Mutating a nanobody against an Asgard thioredoxin-like protein

The starting design is a 121-residue nanobody that sets all three CDRs against a helix and neighbouring loops of its target, a thioredoxin-like fold domain-containing protein from the Asgard group.

Target: MKLKIFTKVDCPNCPLAKALGKKFETNGTAVEWYDLDEEEGLMEAVYHDVLSTPSLLVFTENDTLAKAWHGKVPEENELKKALKIEE

Starting nanobody: QVQLVESGGALVQPGGSLRLSCAASGFTSSNSETRWYRQAPGKEREWVAYILRRSGKTSYEDSVKGRFTISRDDARNTVYLQMNSLKPEDTAVYYCAKYDVIPDDGISPSWGQGTQVTVSS

CDR2 sits by target E39 and M43, CDR1 reaches target L36 and V46, and CDR3 covers a hydrophobic patch of target L36, L42 and L51. Numbering is sequential along each chain, and residues are the binder's unless marked as the target's. All structures and binding effects here are computed, not measured.

The first mutant combines Y50N, S55K and I102E. Y50 rests on target M43, S55 hydrogen-bonds to target E39, and the I102 backbone bonds to target K8. Afterwards, the binder is predicted to hold on more loosely than the start. N50 only grazes the methionine and K55 loses the side-chain hydrogen bond, while the backbone bond at 102 survives. Either loss could be responsible.

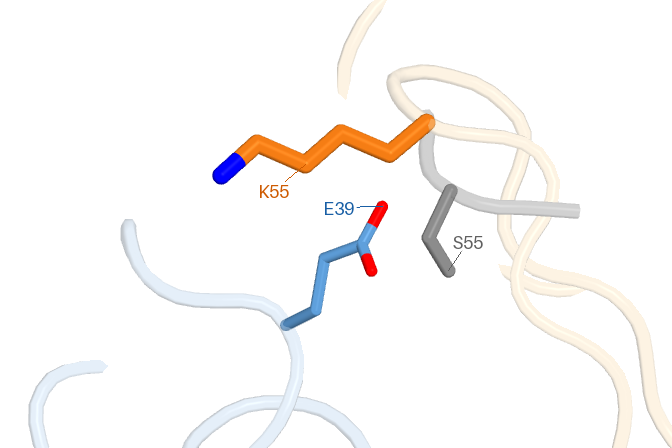
S55K beside target E39, with the old side chain gray, the new one orange and target residues blue. Each close-up shows one of several predicted models, with close polar atoms joined by dashes; the discussion ignores those that don't recur across predictions.

Next come E33M and D105T. E33 lies against target V46, and D105 skims target L51, S52 and T53. The pair is predicted to make a better binder and becomes the running best. M33 adds target L42, and the T105 backbone bonds to target T53. Hydrophobic packing, backbone pairing or shedding negative charge near an acidic target could each help.

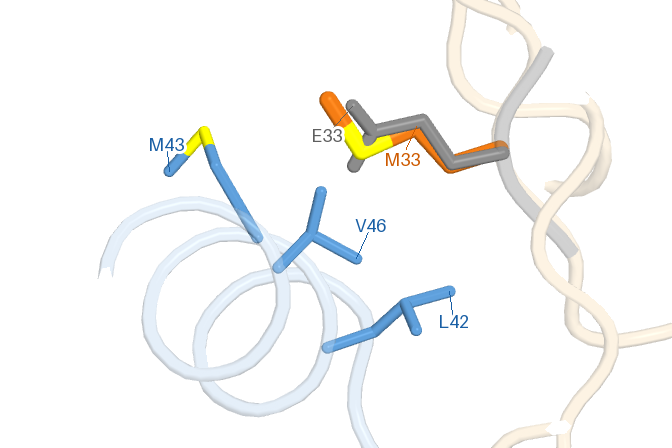
E33M with target L42, M43 and V46.

I107R replaces an isoleucine that covers target L36, L42 and L51 and pairs backbones with the last. Predicted affinity falls sharply. R107 finds no lasting contact, and packing by Y50 and V101 suffers too. A charged group probably cannot settle among these leucines.

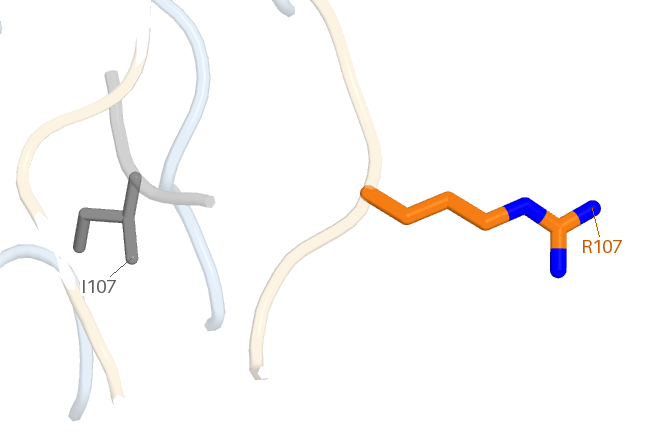
I107R, with the previous binder overlaid on the new pose.

D104Q and T105Q change residues whose backbones bond to target D10 and T53, respectively. The thing to know is that they leave the modelled interaction about the same, so neither is kept. Both backbone pairings persist, which may explain the tolerance, although another bond to target T53 goes and Q104 leans on target D10.

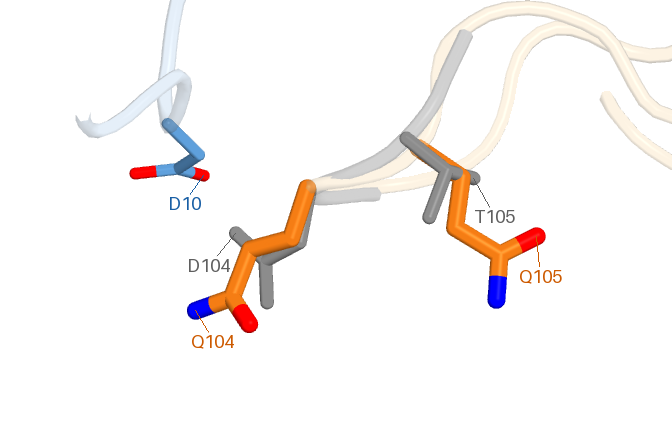
D104Q and T105Q with target D10.

L52D swaps a leucine lying against target E39. Computed binding moves steeply downward. D52 still touches that glutamate, but R54 and S55 lose their backbone bonds to it. Putting one acid beside another likely unsettles the loop.

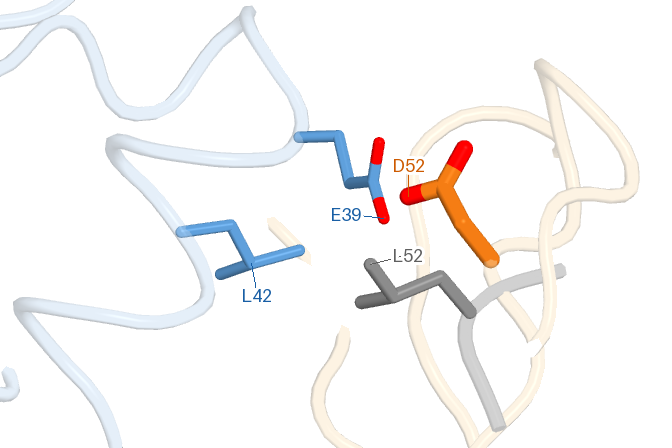
L52D with target E39 and L42.

P109L changes a proline resting on target L51. The predicted interface is better, and this becomes the running best. L109 keeps that contact, Y99 joins it, and M33 shifts from target L42 to M43. Leucine plausibly completes a hydrophobic cluster around target L51.

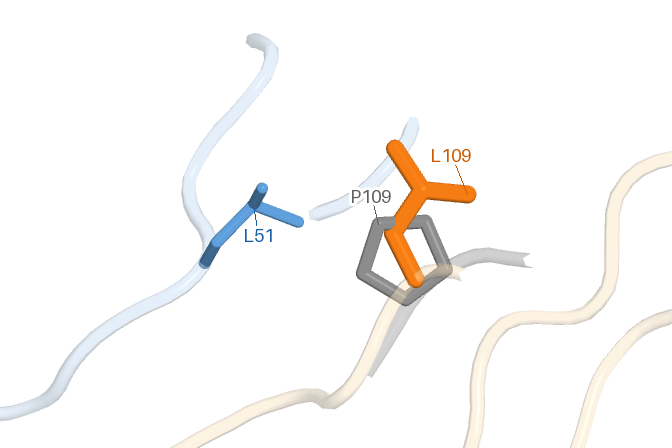
P109L with target L51.

M33L and V101A come together, with M33 touching target M43 and V46, and V101 touching target L36 and L42. The mutant is expected to hold on far more loosely than the running best. L33 keeps both partners, whereas A101 only brushes target L36. Lost valine packing is the likelier cause, though the two mutations are not separated.

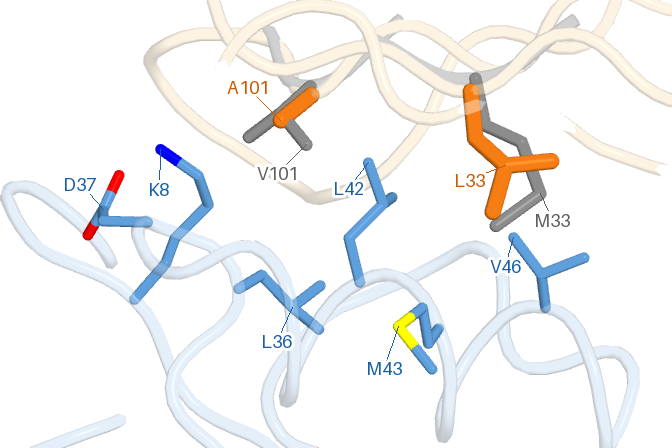
M33L and V101A with target K8, L36, D37, L42, M43 and V46.

V101E alone changes the same valine on target L36 and L42. It is predicted to leave a poorer binder. E101 forms a salt bridge with target K8, but gives up both leucines and sits near the like charge of target D37. The bridge apparently cannot cover those costs.

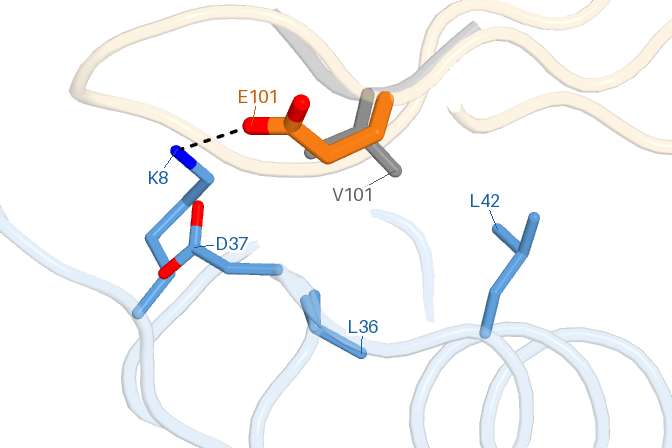
V101E with target K8, L36, D37 and L42.

R54K replaces an arginine that bonds to the backbone of target D37 and contacts target E39. Predicted affinity stays about where it was, and R54 remains. Lysine drops the first bond but keeps the packing and backbone bond with target E39, suggesting that the lost bond is dispensable.

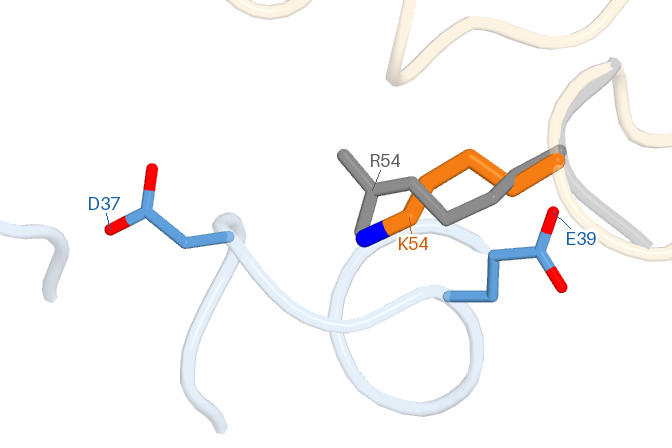
R54K with target D37 and E39.

Next are R53K, K57R and I102V. R53 hardly reaches target E39, K57 skims target E40 and M43, and I102 has its backbone bond to target K8. Modelled binding moves upward, and all three are carried forward. R57 forms a salt bridge with target E40 and lies on target M43, while the other two positions keep their contacts. Arginine's reach is the likeliest explanation, though it is not tested alone.

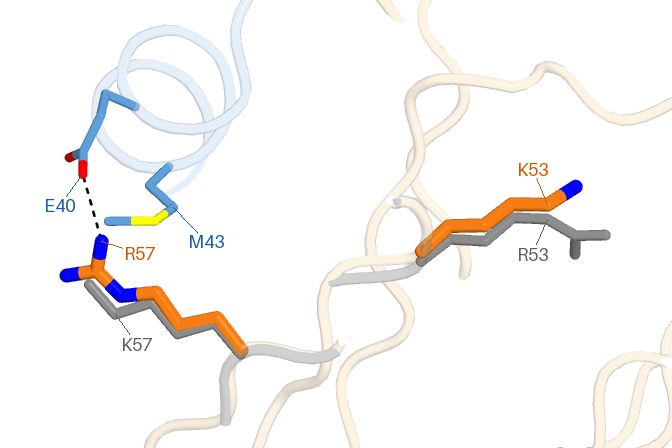
K57R and R53K with target E40 and M43.

S55R alters the serine that holds target E39 by both backbone and side chain. The predicted interface is worse than the running best's. R55 keeps the backbone bond and lies against the glutamate without a salt bridge, while R54 loses its own backbone bond there. As with lysine earlier, a long positive side chain seems a poor substitute for a well-placed hydroxyl.

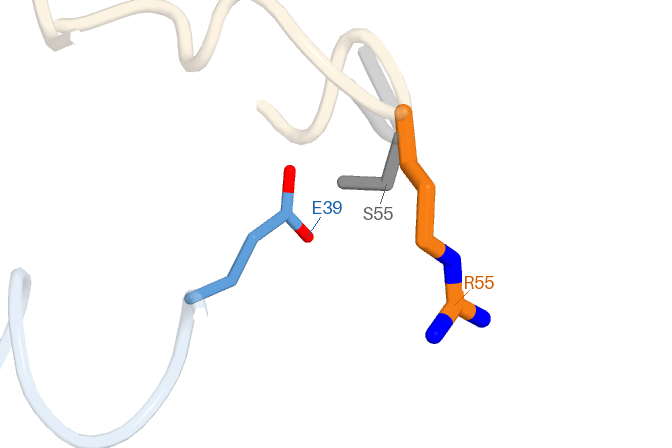
S55R with target E39.

R57K, V101R and G106W change the arginine on target E40 and M43, the valine on target L36 and L42, and a glycine lightly touching the loops around target K8 and S52. The binder is predicted to hold on much more loosely. K57 disengages, R101 bridges to target D37 but approaches positive target K8, and W106 meets target S52. V102 and D104 lose their backbone bonds, so added bulk may displace CDR3.

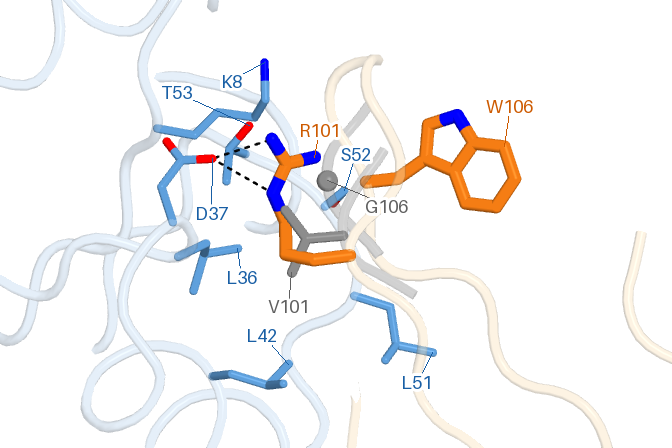
V101R and G106W with target K8, L36, D37, L42, L51, S52 and T53.

L52W enlarges a leucine now touching target E39 and M43. This greatly weakens the computed interaction. W52 adds target L42 and R57 gains a bridge to target E39, but R54 loses its hold on that glutamate and R57 leaves target M43. The ring probably crowds its neighbours.

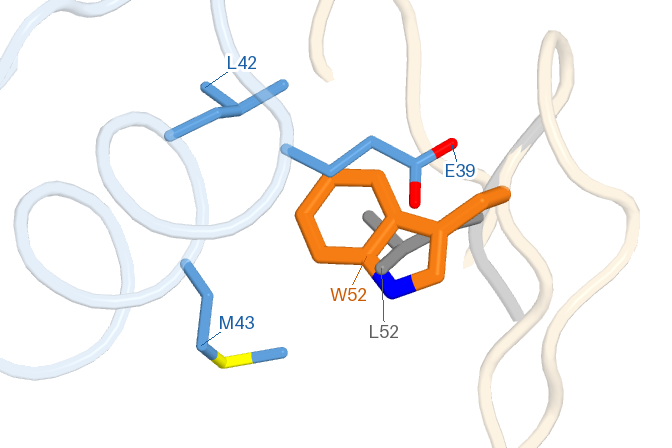
L52W with target E39, L42 and M43.

Y50W and L109G change residues resting on target M43 and L51, respectively. Predicted binding moves far downward. W50 keeps its partner, although M33 shifts off it, and G109 makes no stable contact. Losing the leucine is a plausible cause, but the tryptophan may contribute.

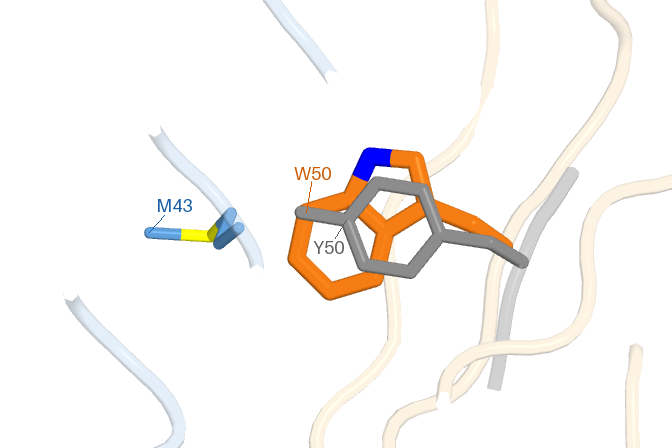
Y50W with target M43.

V101F and G106S revisit the valine on target L36 and L42 and the glycine near target S52. The modelled interface is far worse. F101 touches target K8, L36 and D37, and S106 hydrogen-bonds to target T53, yet V102, D104 and T105 all lose backbone bonds. The new contacts seem to cost the loop its fit.

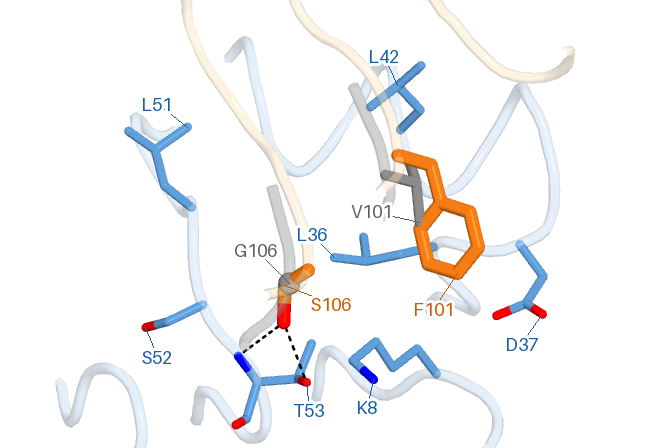
V101F and G106S with target K8, L36, D37, L42, L51, S52 and T53.

S32I and R57E replace a serine grazing target L42 and the arginine on target E40 and M43. The binder is expected to hold on more loosely. I32 remains peripheral, while E57 loses the salt bridge and most of the packing, which points to the charge reversal.

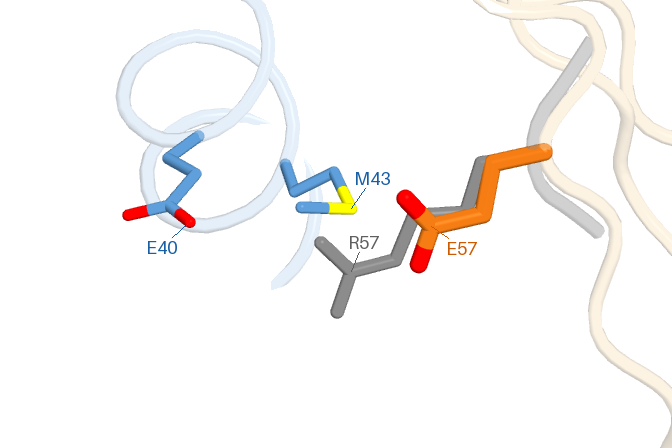
R57E with target E40 and M43.

Y99R and D104E change a tyrosine spanning target V46 and L51 and an aspartate paired by backbone with target D10. They are predicted to leave a much poorer binder. E104 keeps the pairing, but R99 loses target L51 and Y50 comes off target M43. Removing the aromatic ring is the likelier problem.

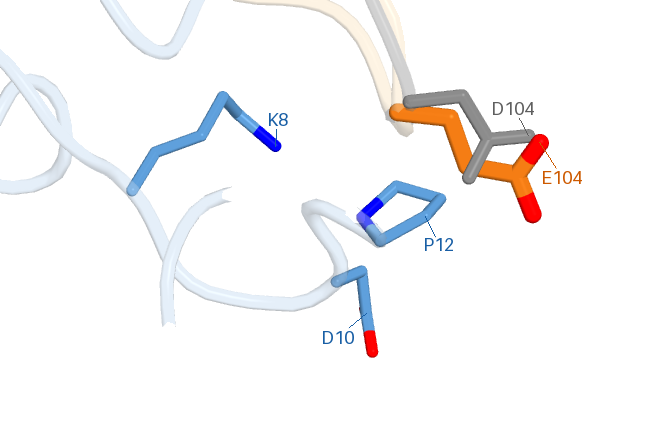
D104E with target K8, D10 and P12.

The best design overall carries E33M, R53K, K57R, I102V, D105T and P109L. It has a confidently modelled interface and is predicted to bind far better than the start.

Final nanobody: QVQLVESGGALVQPGGSLRLSCAASGFTSSNSMTRWYRQAPGKEREWVAYILKRSGRTSYEDSVKGRFTISRDDARNTVYLQMNSLKPEDTAVYYCAKYDVVPDTGISLSWGQGTQVTVSS

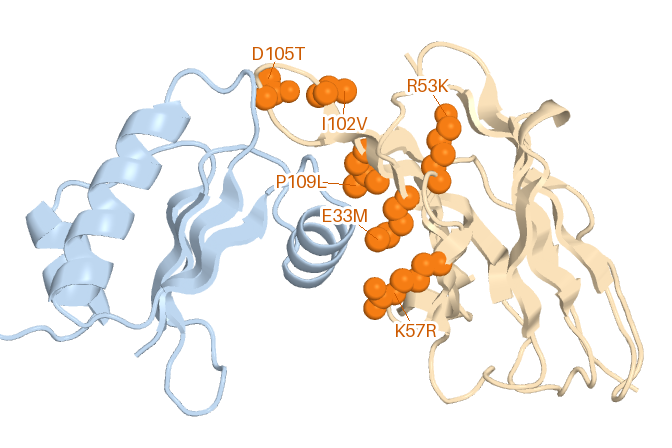
The final complex, with the target pale blue, the binder pale orange and side chains that differ from the start as orange spheres.

The predictions favor a hydrophobic centre: V101 and I107 on target L36 and L42, Y99 and L109 around target L51, and M33 and Y50 along the helix bearing target M43 and V46. At the acidic edge, they favor a medium-sized nonpolar L52 and the small hydroxyl of S55 against target E39, with R57 reaching target E40. Positions 102, 104 and 105 work mainly through their backbones and appear more tolerant.

They disfavor charge in the hydrophobic patch, acids at 52 or 57, long basic residues at 55, and mutants that trim 101 or 109 or add bulk at 52, 101 or 106. In these models, a new salt bridge or extra contact tends not to pay when existing packing and backbone bonds are given up for it.